# Varying a nanobody against a SpoU-type methyltransferase

A phenylalanine projects from a helix of the target, close to a short β-strand and the loop that follows it. The target is a tRNA/rRNA methyltransferase SpoU type domain-containing protein from Bacilli, and the binder is a nanobody. All structures and binding outcomes here come from prediction, not measurement.

Target sequence: MTNHVVLYEPLMPANTGNIARTCAGTDTVLDLIEPLGFSLDDKHMKRAGLDYWDKVKINKHDSLEDFFSYIAS

Starting nanobody: QVQLVESGGGLVQAGGSLRLSCAASGFTDLIDFVAWYRQAPGKEREWVAAIDLVTGRLRYADSVKGRFTISRDNAKNTVYLQMNSLKPEDTAVYYCNVLVRISPGAYLPYWGQGTQVTVSA

In silico complex, binder last:
């Protein structure tokens, strides 16, 4: 069973980074639902605790409907 | 900890109707989204309908638009799926899923155990 944390239209990269650190430690997938208030590029994620970003499984969804269609497990 | 109980499934002839219920207990004030999914034998689970409990926005998969209606009863912490004009291809186990807020904008998904719907020709 795969655990998920879902972020709905997140605005703050620091909050996303903190949650990503927890997901990396618990084998949890992070689902992000657009629009994001920040970029997922390396520079922005360094400010949000980049050490954990490469260890987190992250799915980005263009809409809530796309997320609903994706999360069928 | 949230608990979900689906009910209302059964056997019905094509063209008939059923109403499914998803009753929630525990952390009900933190449930912002409720969705229905279904899984037919040998197929992947698919999304059917959803309600945003904050805005009231209703969303439906194309395969059920015009036949299924999602609604809520806040007094009972229950979300309904009214299924009309049922077809044999609607035969599936129907699951309720909720997104429970753990902080602003962040959610954990929870699933019910499902209720069987069988539509005979």
């Amino acid at each position: 069973m795969t655990n998920h944390v879902v972020l709905y239209e997140p605005l703050m990269p620091a909050n996303t980074g903190n949650i990503a650190r927890t997901c990396a430690g618990t084998d949890t997938v992070l689902d992000l639902i657009e629009p994001l208030g920040f970029s997922l590029d390396d520079k922005h994620m360094k400010r949000a605790g980049l050490d954990y970003w490469d260890k987190v499984k992250i799915n980005k969804h263009d809409s809530l409907e796309d997320f609903f269609s994706y999360i069928a497990s | 900890q949230v608990q979900l109980v689906e009910s209302g499934g059964g056997l019905v002839q094509a063209g008939g109707s059923l109403r499914l219920s998803c009753a929630a207990s525990g952390f009900t004030d933190l449930i912002d989204f409720v969705a229905w999914y279904r899984q037919a034998p040998g197929k992947e689970r698919e999304w059917v309908a959803a309600i945003d409990l904050v805005t009231g926005r209703l969303r439906y998969a194309d395969s059920v638009k015009g036949r299924f209606t999602i609604s809520r009863d806040n007094a009972k912490n229950t979300v309904y799926l009214q299924m009309n004009s049922l077809k044999p291809e609607d035969t599936a186990v129907y699951y309720c899923n909720v997104l429970v807020r753990i902080s602003p904008g962040a959610y954990l998904p929870y699933w019910g155990q499902g209720t069987q719907v069988t539509v005979s020709a």

Numbering runs sequentially along each chain, not by an antibody scheme. The nanobody's framework and CDR2 face the target helix around Phe68, while CDR3 runs along the target strand from His4 to Tyr8. Each variant is compared with the baseline, the best design so far.

## 1. R57K/G105E

Arg57 in CDR2 forms a salt bridge with target Glu65, and Gly105 in CDR3 makes a backbone hydrogen bond with target Tyr8. The predicted effect is positive, and the variant becomes the baseline. Lys57 has no stable contact, but Glu105 keeps the Tyr8 bond, packs against target Pro10 and hydrogen-bonds to the backbone of Leu11 and Met12. Gripping this loop may outweigh the lost salt bridge, though the substitutions are not separated.

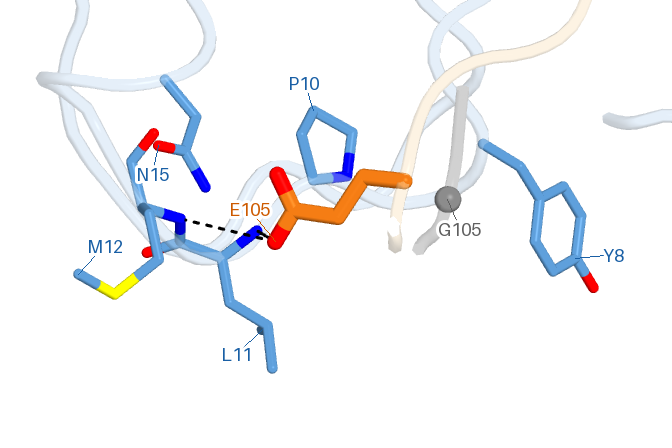
G105E, with the old side chain in gray, the new one in orange, and target Tyr8, Pro10, Leu11, Met12 and Asn15 in blue. Each close-up shows one of several predicted models, with close polar atoms joined by dashes; the description keeps to bonds found in a majority of the models.

## 2. R59N/E105Q

Arg59 in CDR2 lies against target Leu64 and forms a salt bridge with Glu65, while Glu105 holds the target loop. This variant is predicted to bind worse and is dropped. Asn59 loses its contacts, and Gln105 trades Pro10, Leu11 and Met12 for a bond to the backbone of target Glu9. Removing either charge could be responsible.

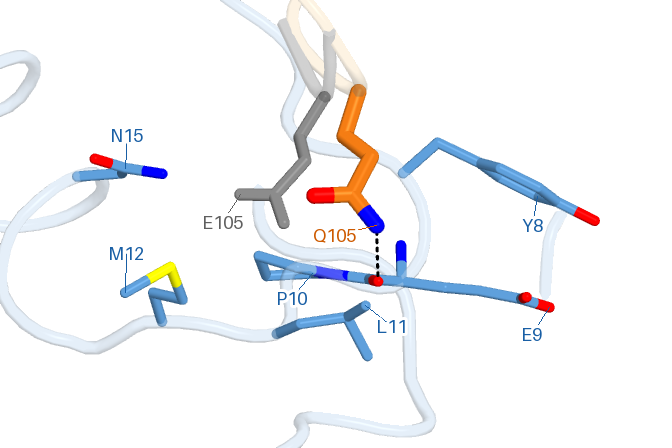
E105Q beside target Tyr8 through Met12 and Asn15.

## 3. S103I/Y107W

In CDR3, Ser103 grazes target Ile19, and Tyr107 rests on target Tyr8 while pairing with the Val6 backbone. The predicted effect is strongly negative, so the baseline stays. Ile103 packs against Ile19 and Trp107 spreads over Val6, Leu7 and Tyr8, but Glu105 loses its backbone bond to Tyr8. The added bulk may disturb the strand pairing.

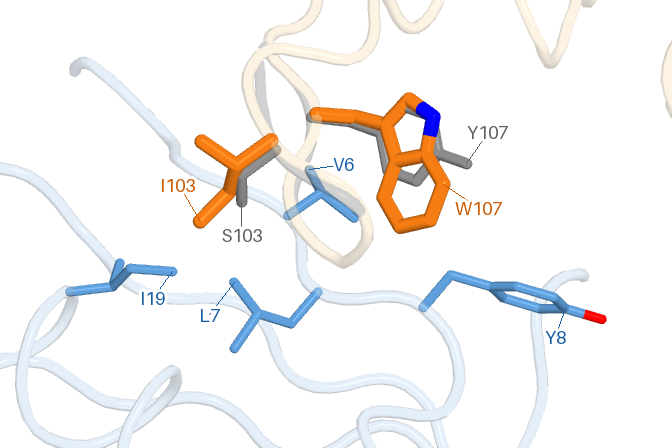
S103I/Y107W with target Val6, Leu7, Tyr8 and Ile19.

## 4. F33I/E105G

Phe33 in CDR1 touches target Tyr8 and Leu64, and Glu105 reaches the target loop. Predicted binding is worse, and neither substitution is kept. Ile33 contacts Leu64 and Phe68 but not Tyr8, and Gly105 retains only its backbone bond. Both losses plausibly matter.

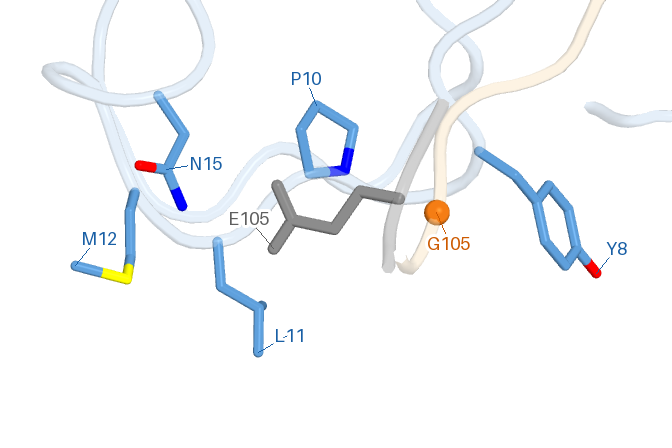
E105G beside target Tyr8, Pro10, Leu11, Met12 and Asn15.

## 5. E105W

Glu105, bonded to the backbone of target Leu11 and Met12, is now replaced alone. The variant is predicted to bind much worse and is set aside. Trp105 packs against target Pro10 and Asn15 but loses both loop bonds. A carboxylate can accept hydrogen bonds from backbone NH groups, which an indole probably cannot make up for by packing.

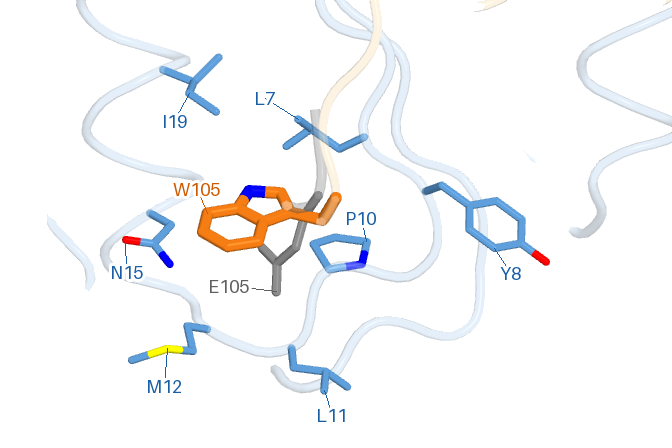
E105W amid target Leu7, Tyr8, Pro10 to Met12, Asn15 and Ile19.

## 6. A50V/E105I

Ala50 in CDR2 sits against target Phe68, and Glu105 binds the target loop. The predicted effect is strongly negative, leaving the baseline in place. No reliable complex emerges, so contacts cannot explain the result, although isoleucine's side chain cannot form hydrogen bonds.

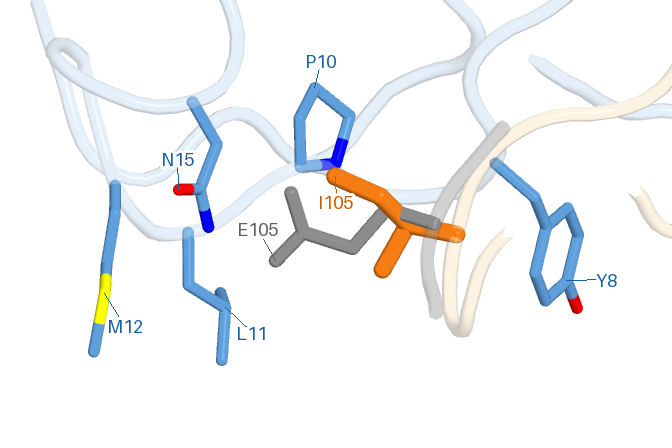
E105I near target Tyr8, Pro10, Leu11, Met12 and Asn15.

## 7. Y107L

Tyr107 pairs with the backbone of target Val6 and lays its ring on Tyr8. Predicted binding is essentially unchanged, and tyrosine stays. Leu107 keeps the backbone bond without the Tyr8 contact, and the binder's Trp111 leaves target Ile71. The ring therefore seems dispensable.

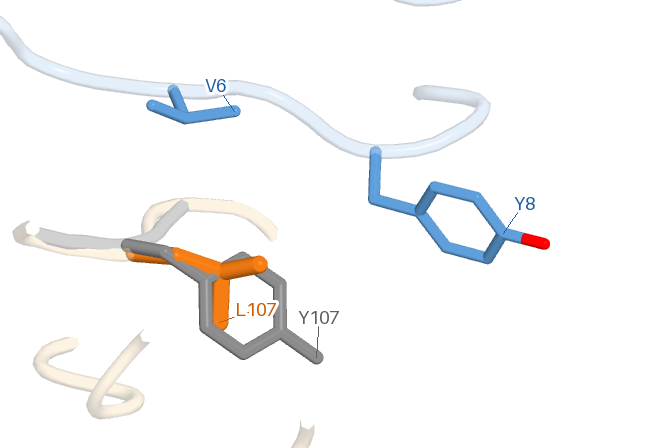
Y107L with target Val6 and Tyr8.

## 8. L99I

Leu99 in CDR3 packs against target Phe67. Its isomer is predicted to bind much worse and is discarded. Ile99 only brushes Phe67, suggesting that a side chain branched closer to the backbone lacks the necessary reach.

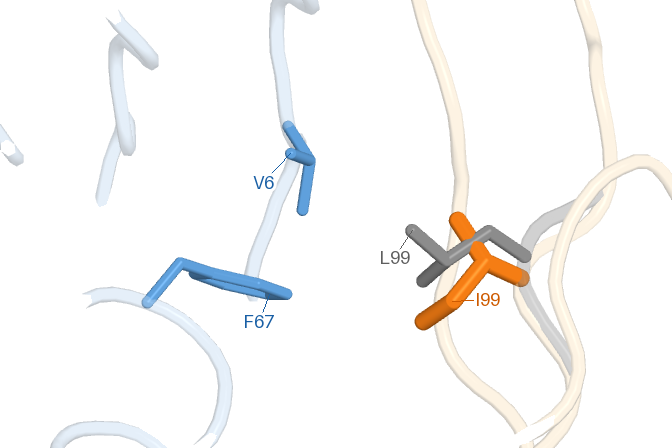
L99I with target Val6 and Phe67.

## 9. L99A/S103T

Leu99 meets target Phe67, whereas Ser103 hardly touches target Ile19. The predicted effect is strongly negative, and the baseline stands. The complex cannot be modelled with confidence. Losing leucine's reach would fit the previous variant, but Thr103 may contribute.

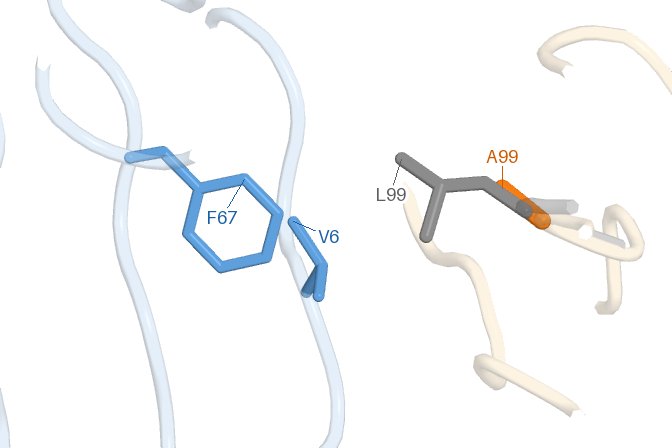
L99A with target Val6 and Phe67.

## 10. A106P/P109A

In CDR3, Ala106 lightly touches target Val5, Val6, Leu7 and Ile19, and Pro109 rests on target His4. This pair is predicted to bind far worse and is dropped. There is no dependable structure to inspect. Proline at 106 might distort the paired backbone, but its effect is not isolated.

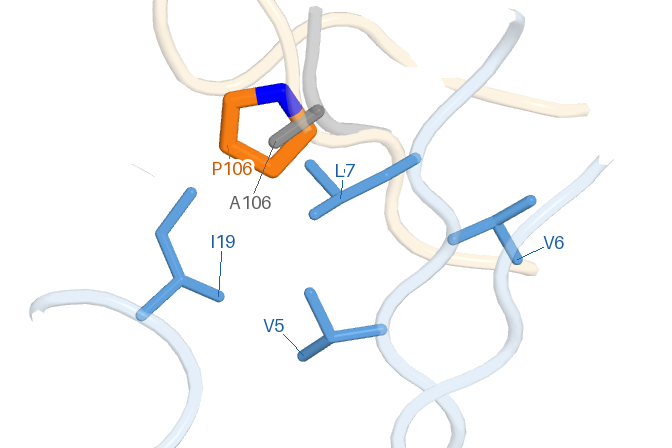
A106P near target Val5, Val6, Leu7 and Ile19.

## 11. P104I/P109I

Pro104 in CDR3 has no lasting contact, and Pro109 touches only target His4. The variant is predicted to bind better and becomes the baseline. Ile104 packs against target Met12, and its backbone hydrogen-bonds to Asn15. Ile109 reaches target His4, Val6, Phe67 and Ile71, a mostly hydrophobic patch between strand and helix. Either substitution, or both, could supply the gain.

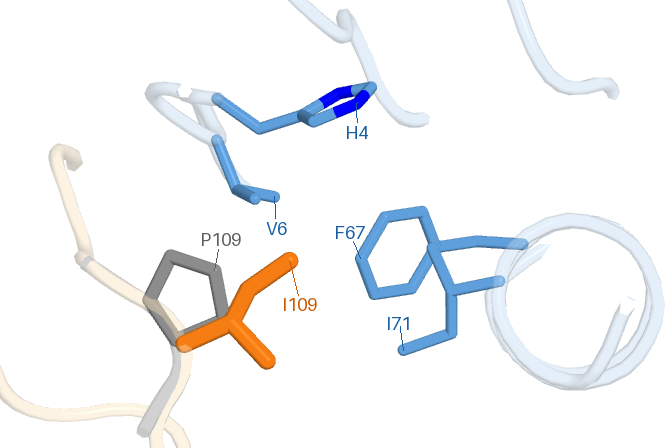
P109I with target His4, Val6, Phe67 and Ile71.

## 12. F33Y

Phe33 spans target Tyr8 and Leu64. Adding a hydroxyl has a strongly negative predicted effect, so phenylalanine stays. Tyr33 keeps Leu64 but loses Tyr8, perhaps because the polar tip fits poorly and shifts the ring.

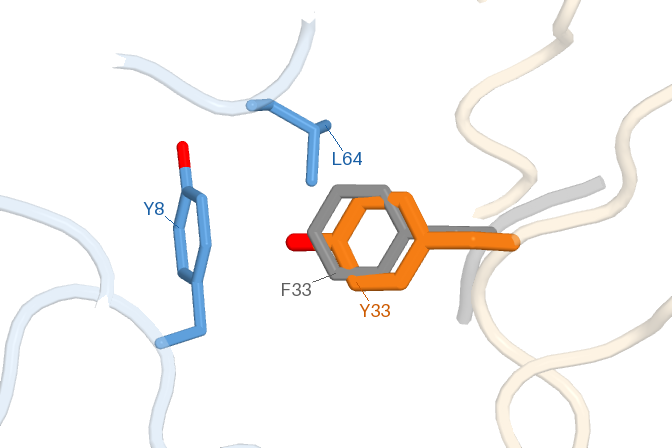
F33Y with target Tyr8 and Leu64.

## 13. L108I

Leu108 in CDR3 packs against target Val5. The predicted effect is positive, and this variant is the new baseline. Ile108 only skims target His4 and Val5, the binder's Tyr37 loses its bond to the Phe68 backbone, and Ile109 leaves Phe67. The contacts do not explain the gain, though isoleucine's preference for β-strands might.

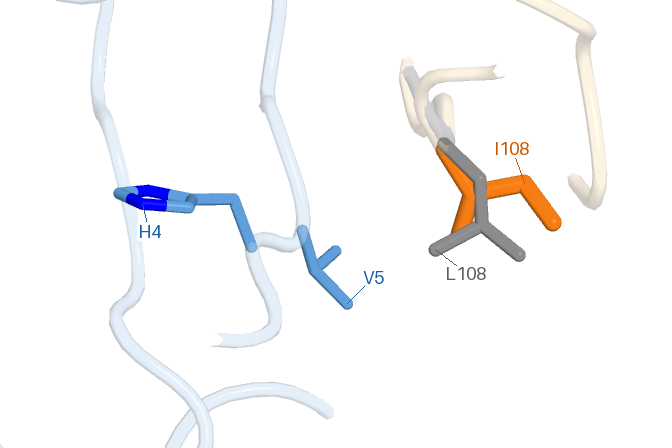
L108I with target His4 and Val5.

## 14. A35Y

Ala35 in CDR1 lies against target Phe68. With tyrosine there, the nanobody is predicted to bind much worse, and alanine is retained. Tyr35 reaches Phe68 and Ile71, but the framework's Tyr37 loses Phe68 and its Arg45 loses a bond to the target Ala72 backbone. The large ring probably crowds the helix out of position.

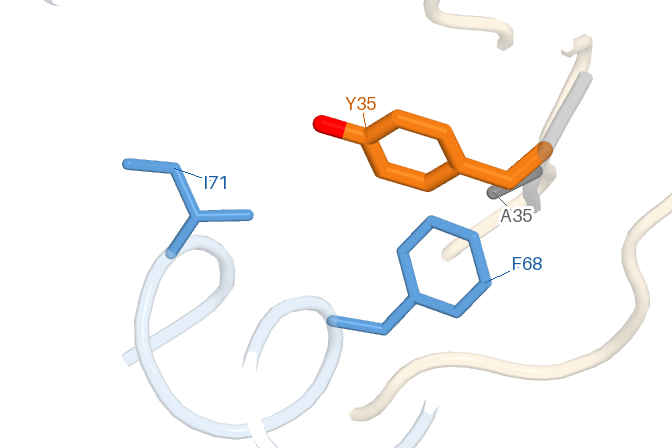
A35Y with target Phe68 and Ile71.

## 15. A50V/R59Y

Ala50 touches target Phe68, and Arg59 both packs against the target helix and pairs with Glu65. The predicted effect is negative, so the baseline holds. Val50 still meets Phe68 and Tyr59 still covers Leu64 and Glu65, but the salt bridge is gone. That loss is a plausible cause, as in variant 2, though valine may share responsibility.

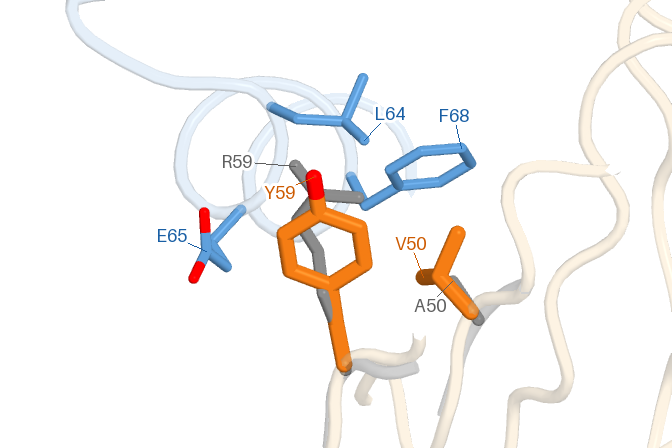
A50V/R59Y with target Leu64, Glu65 and Phe68.

## 16. E105D/I109P

In this baseline, Glu105 contacts target Tyr8, Pro10 and the Leu11 backbone, and Ile109 covers target His4, Val6 and Ile71. The variant is predicted to bind far worse and is not kept. Asp105 retains the charge but misses Leu11, probably because it is shorter, while Pro109 touches only His4. Either loss could account for the drop.

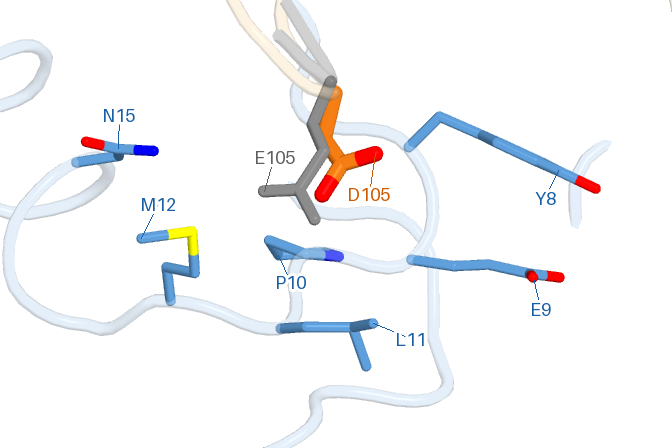
E105D beside target Tyr8 through Met12 and Asn15.

## 17. F33G/E105Y

Phe33 and Glu105 both contact target Tyr8, through a ring and the backbone respectively. The predicted effect is strongly negative, and the pair is discarded. No trustworthy complex is obtained, but both positions have already proved sensitive to single substitutions.

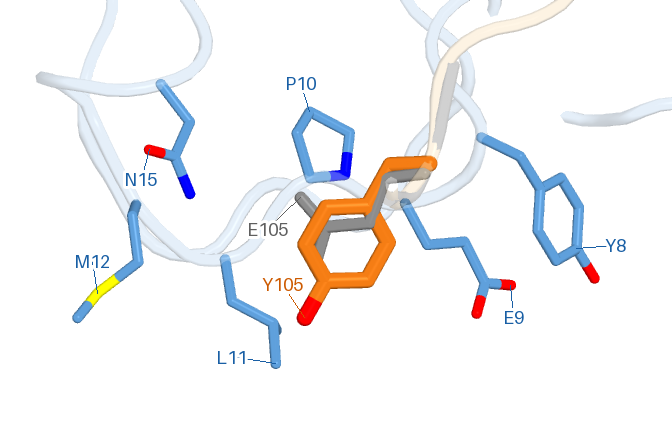
E105Y near target Tyr8 through Met12 and Asn15.

## 18. F33S/D52F

Phe33 packs against target Tyr8 and Leu64, while Asp52 in CDR2 has no consistent contact. Predicted binding is much worse, and the baseline remains. With the binding mode uncertain, one can infer only that a ring at 52 does not seem to replace the ring at 33.

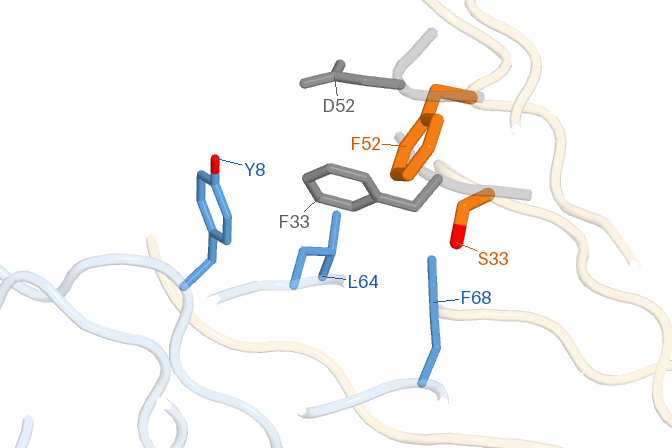
F33S/D52F near target Tyr8, Leu64 and Phe68.

## 19. F33Y/Y107N

Phe33 and Tyr107 both rest on target Tyr8. This variant is predicted to bind far worse and is dropped. Neither replacement packs against Tyr8, though Asn107 keeps the backbone bond to Val6, and the binder's Tyr37 loses target Phe68. F33Y alone was strongly negative, so the part played by Y107N is unclear.

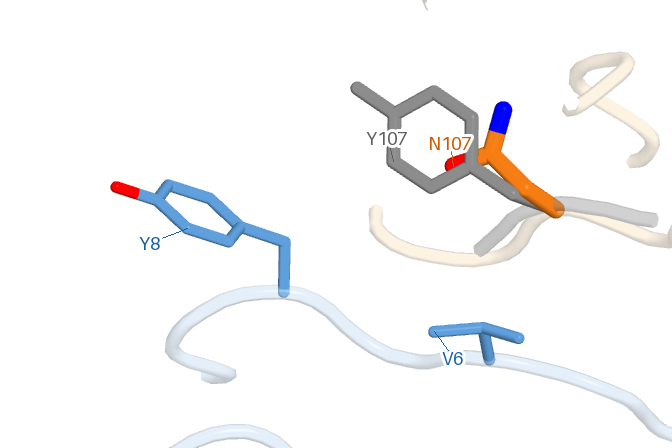
Y107N with target Val6 and Tyr8.

## The resulting design

The best design is variant 13, carrying R57K/P104I/G105E/L108I/P109I. It is predicted to bind far better than the starting nanobody, with a confidently modelled interface.

Final sequence: QVQLVESGGGLVQAGGSLRLSCAASGFTDLIDFVAWYRQAPGKEREWVAAIDLVTGKLRYADSVKGRFTISRDNAKNTVYLQMNSLKPEDTAVYYCNVLVRISIEAYIIYWGQGTQVTVSA

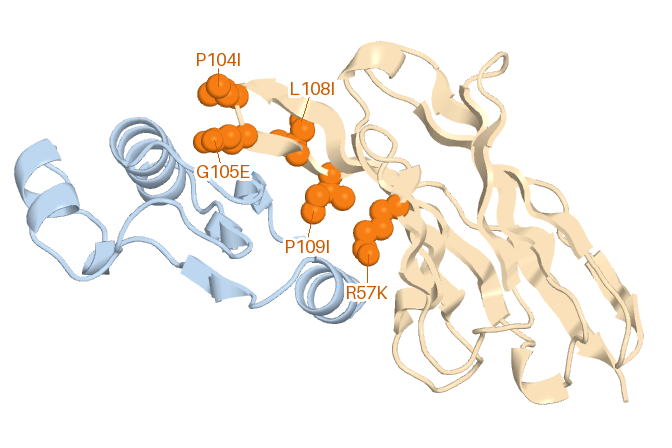
The final complex, with the target in pale blue, the binder in pale orange and side chains that differ from the start as orange spheres.

## What this target wants from a binder

Along the target strand, the predictions favor a CDR3 that pairs its backbone with Val6 and Tyr8 through positions 107 and 105. Position 105 does best as glutamate, which reaches the backbone of the following loop, while 107 accepts tyrosine or leucine. Isoleucine is favored at 108, and jointly at 104 and 109, where it covers target Met12 and the patch around Val6 and Ile71.

At the target helix, they favor Phe33 bridging to the strand, Leu99 reaching target Phe67, and Arg59 paired with target Glu65, although Arg59 is never varied alone. Target Phe68 is cradled by the binder's small Ala35 and Ala50 and aromatic Tyr37 and Trp47.

The predictions argue against bulk at 35, a hydroxyl on the ring at 33, shorter reach at 99, and any change that loosens the strand pairing or gives up the loop hydrogen bonding, even when it adds packing elsewhere.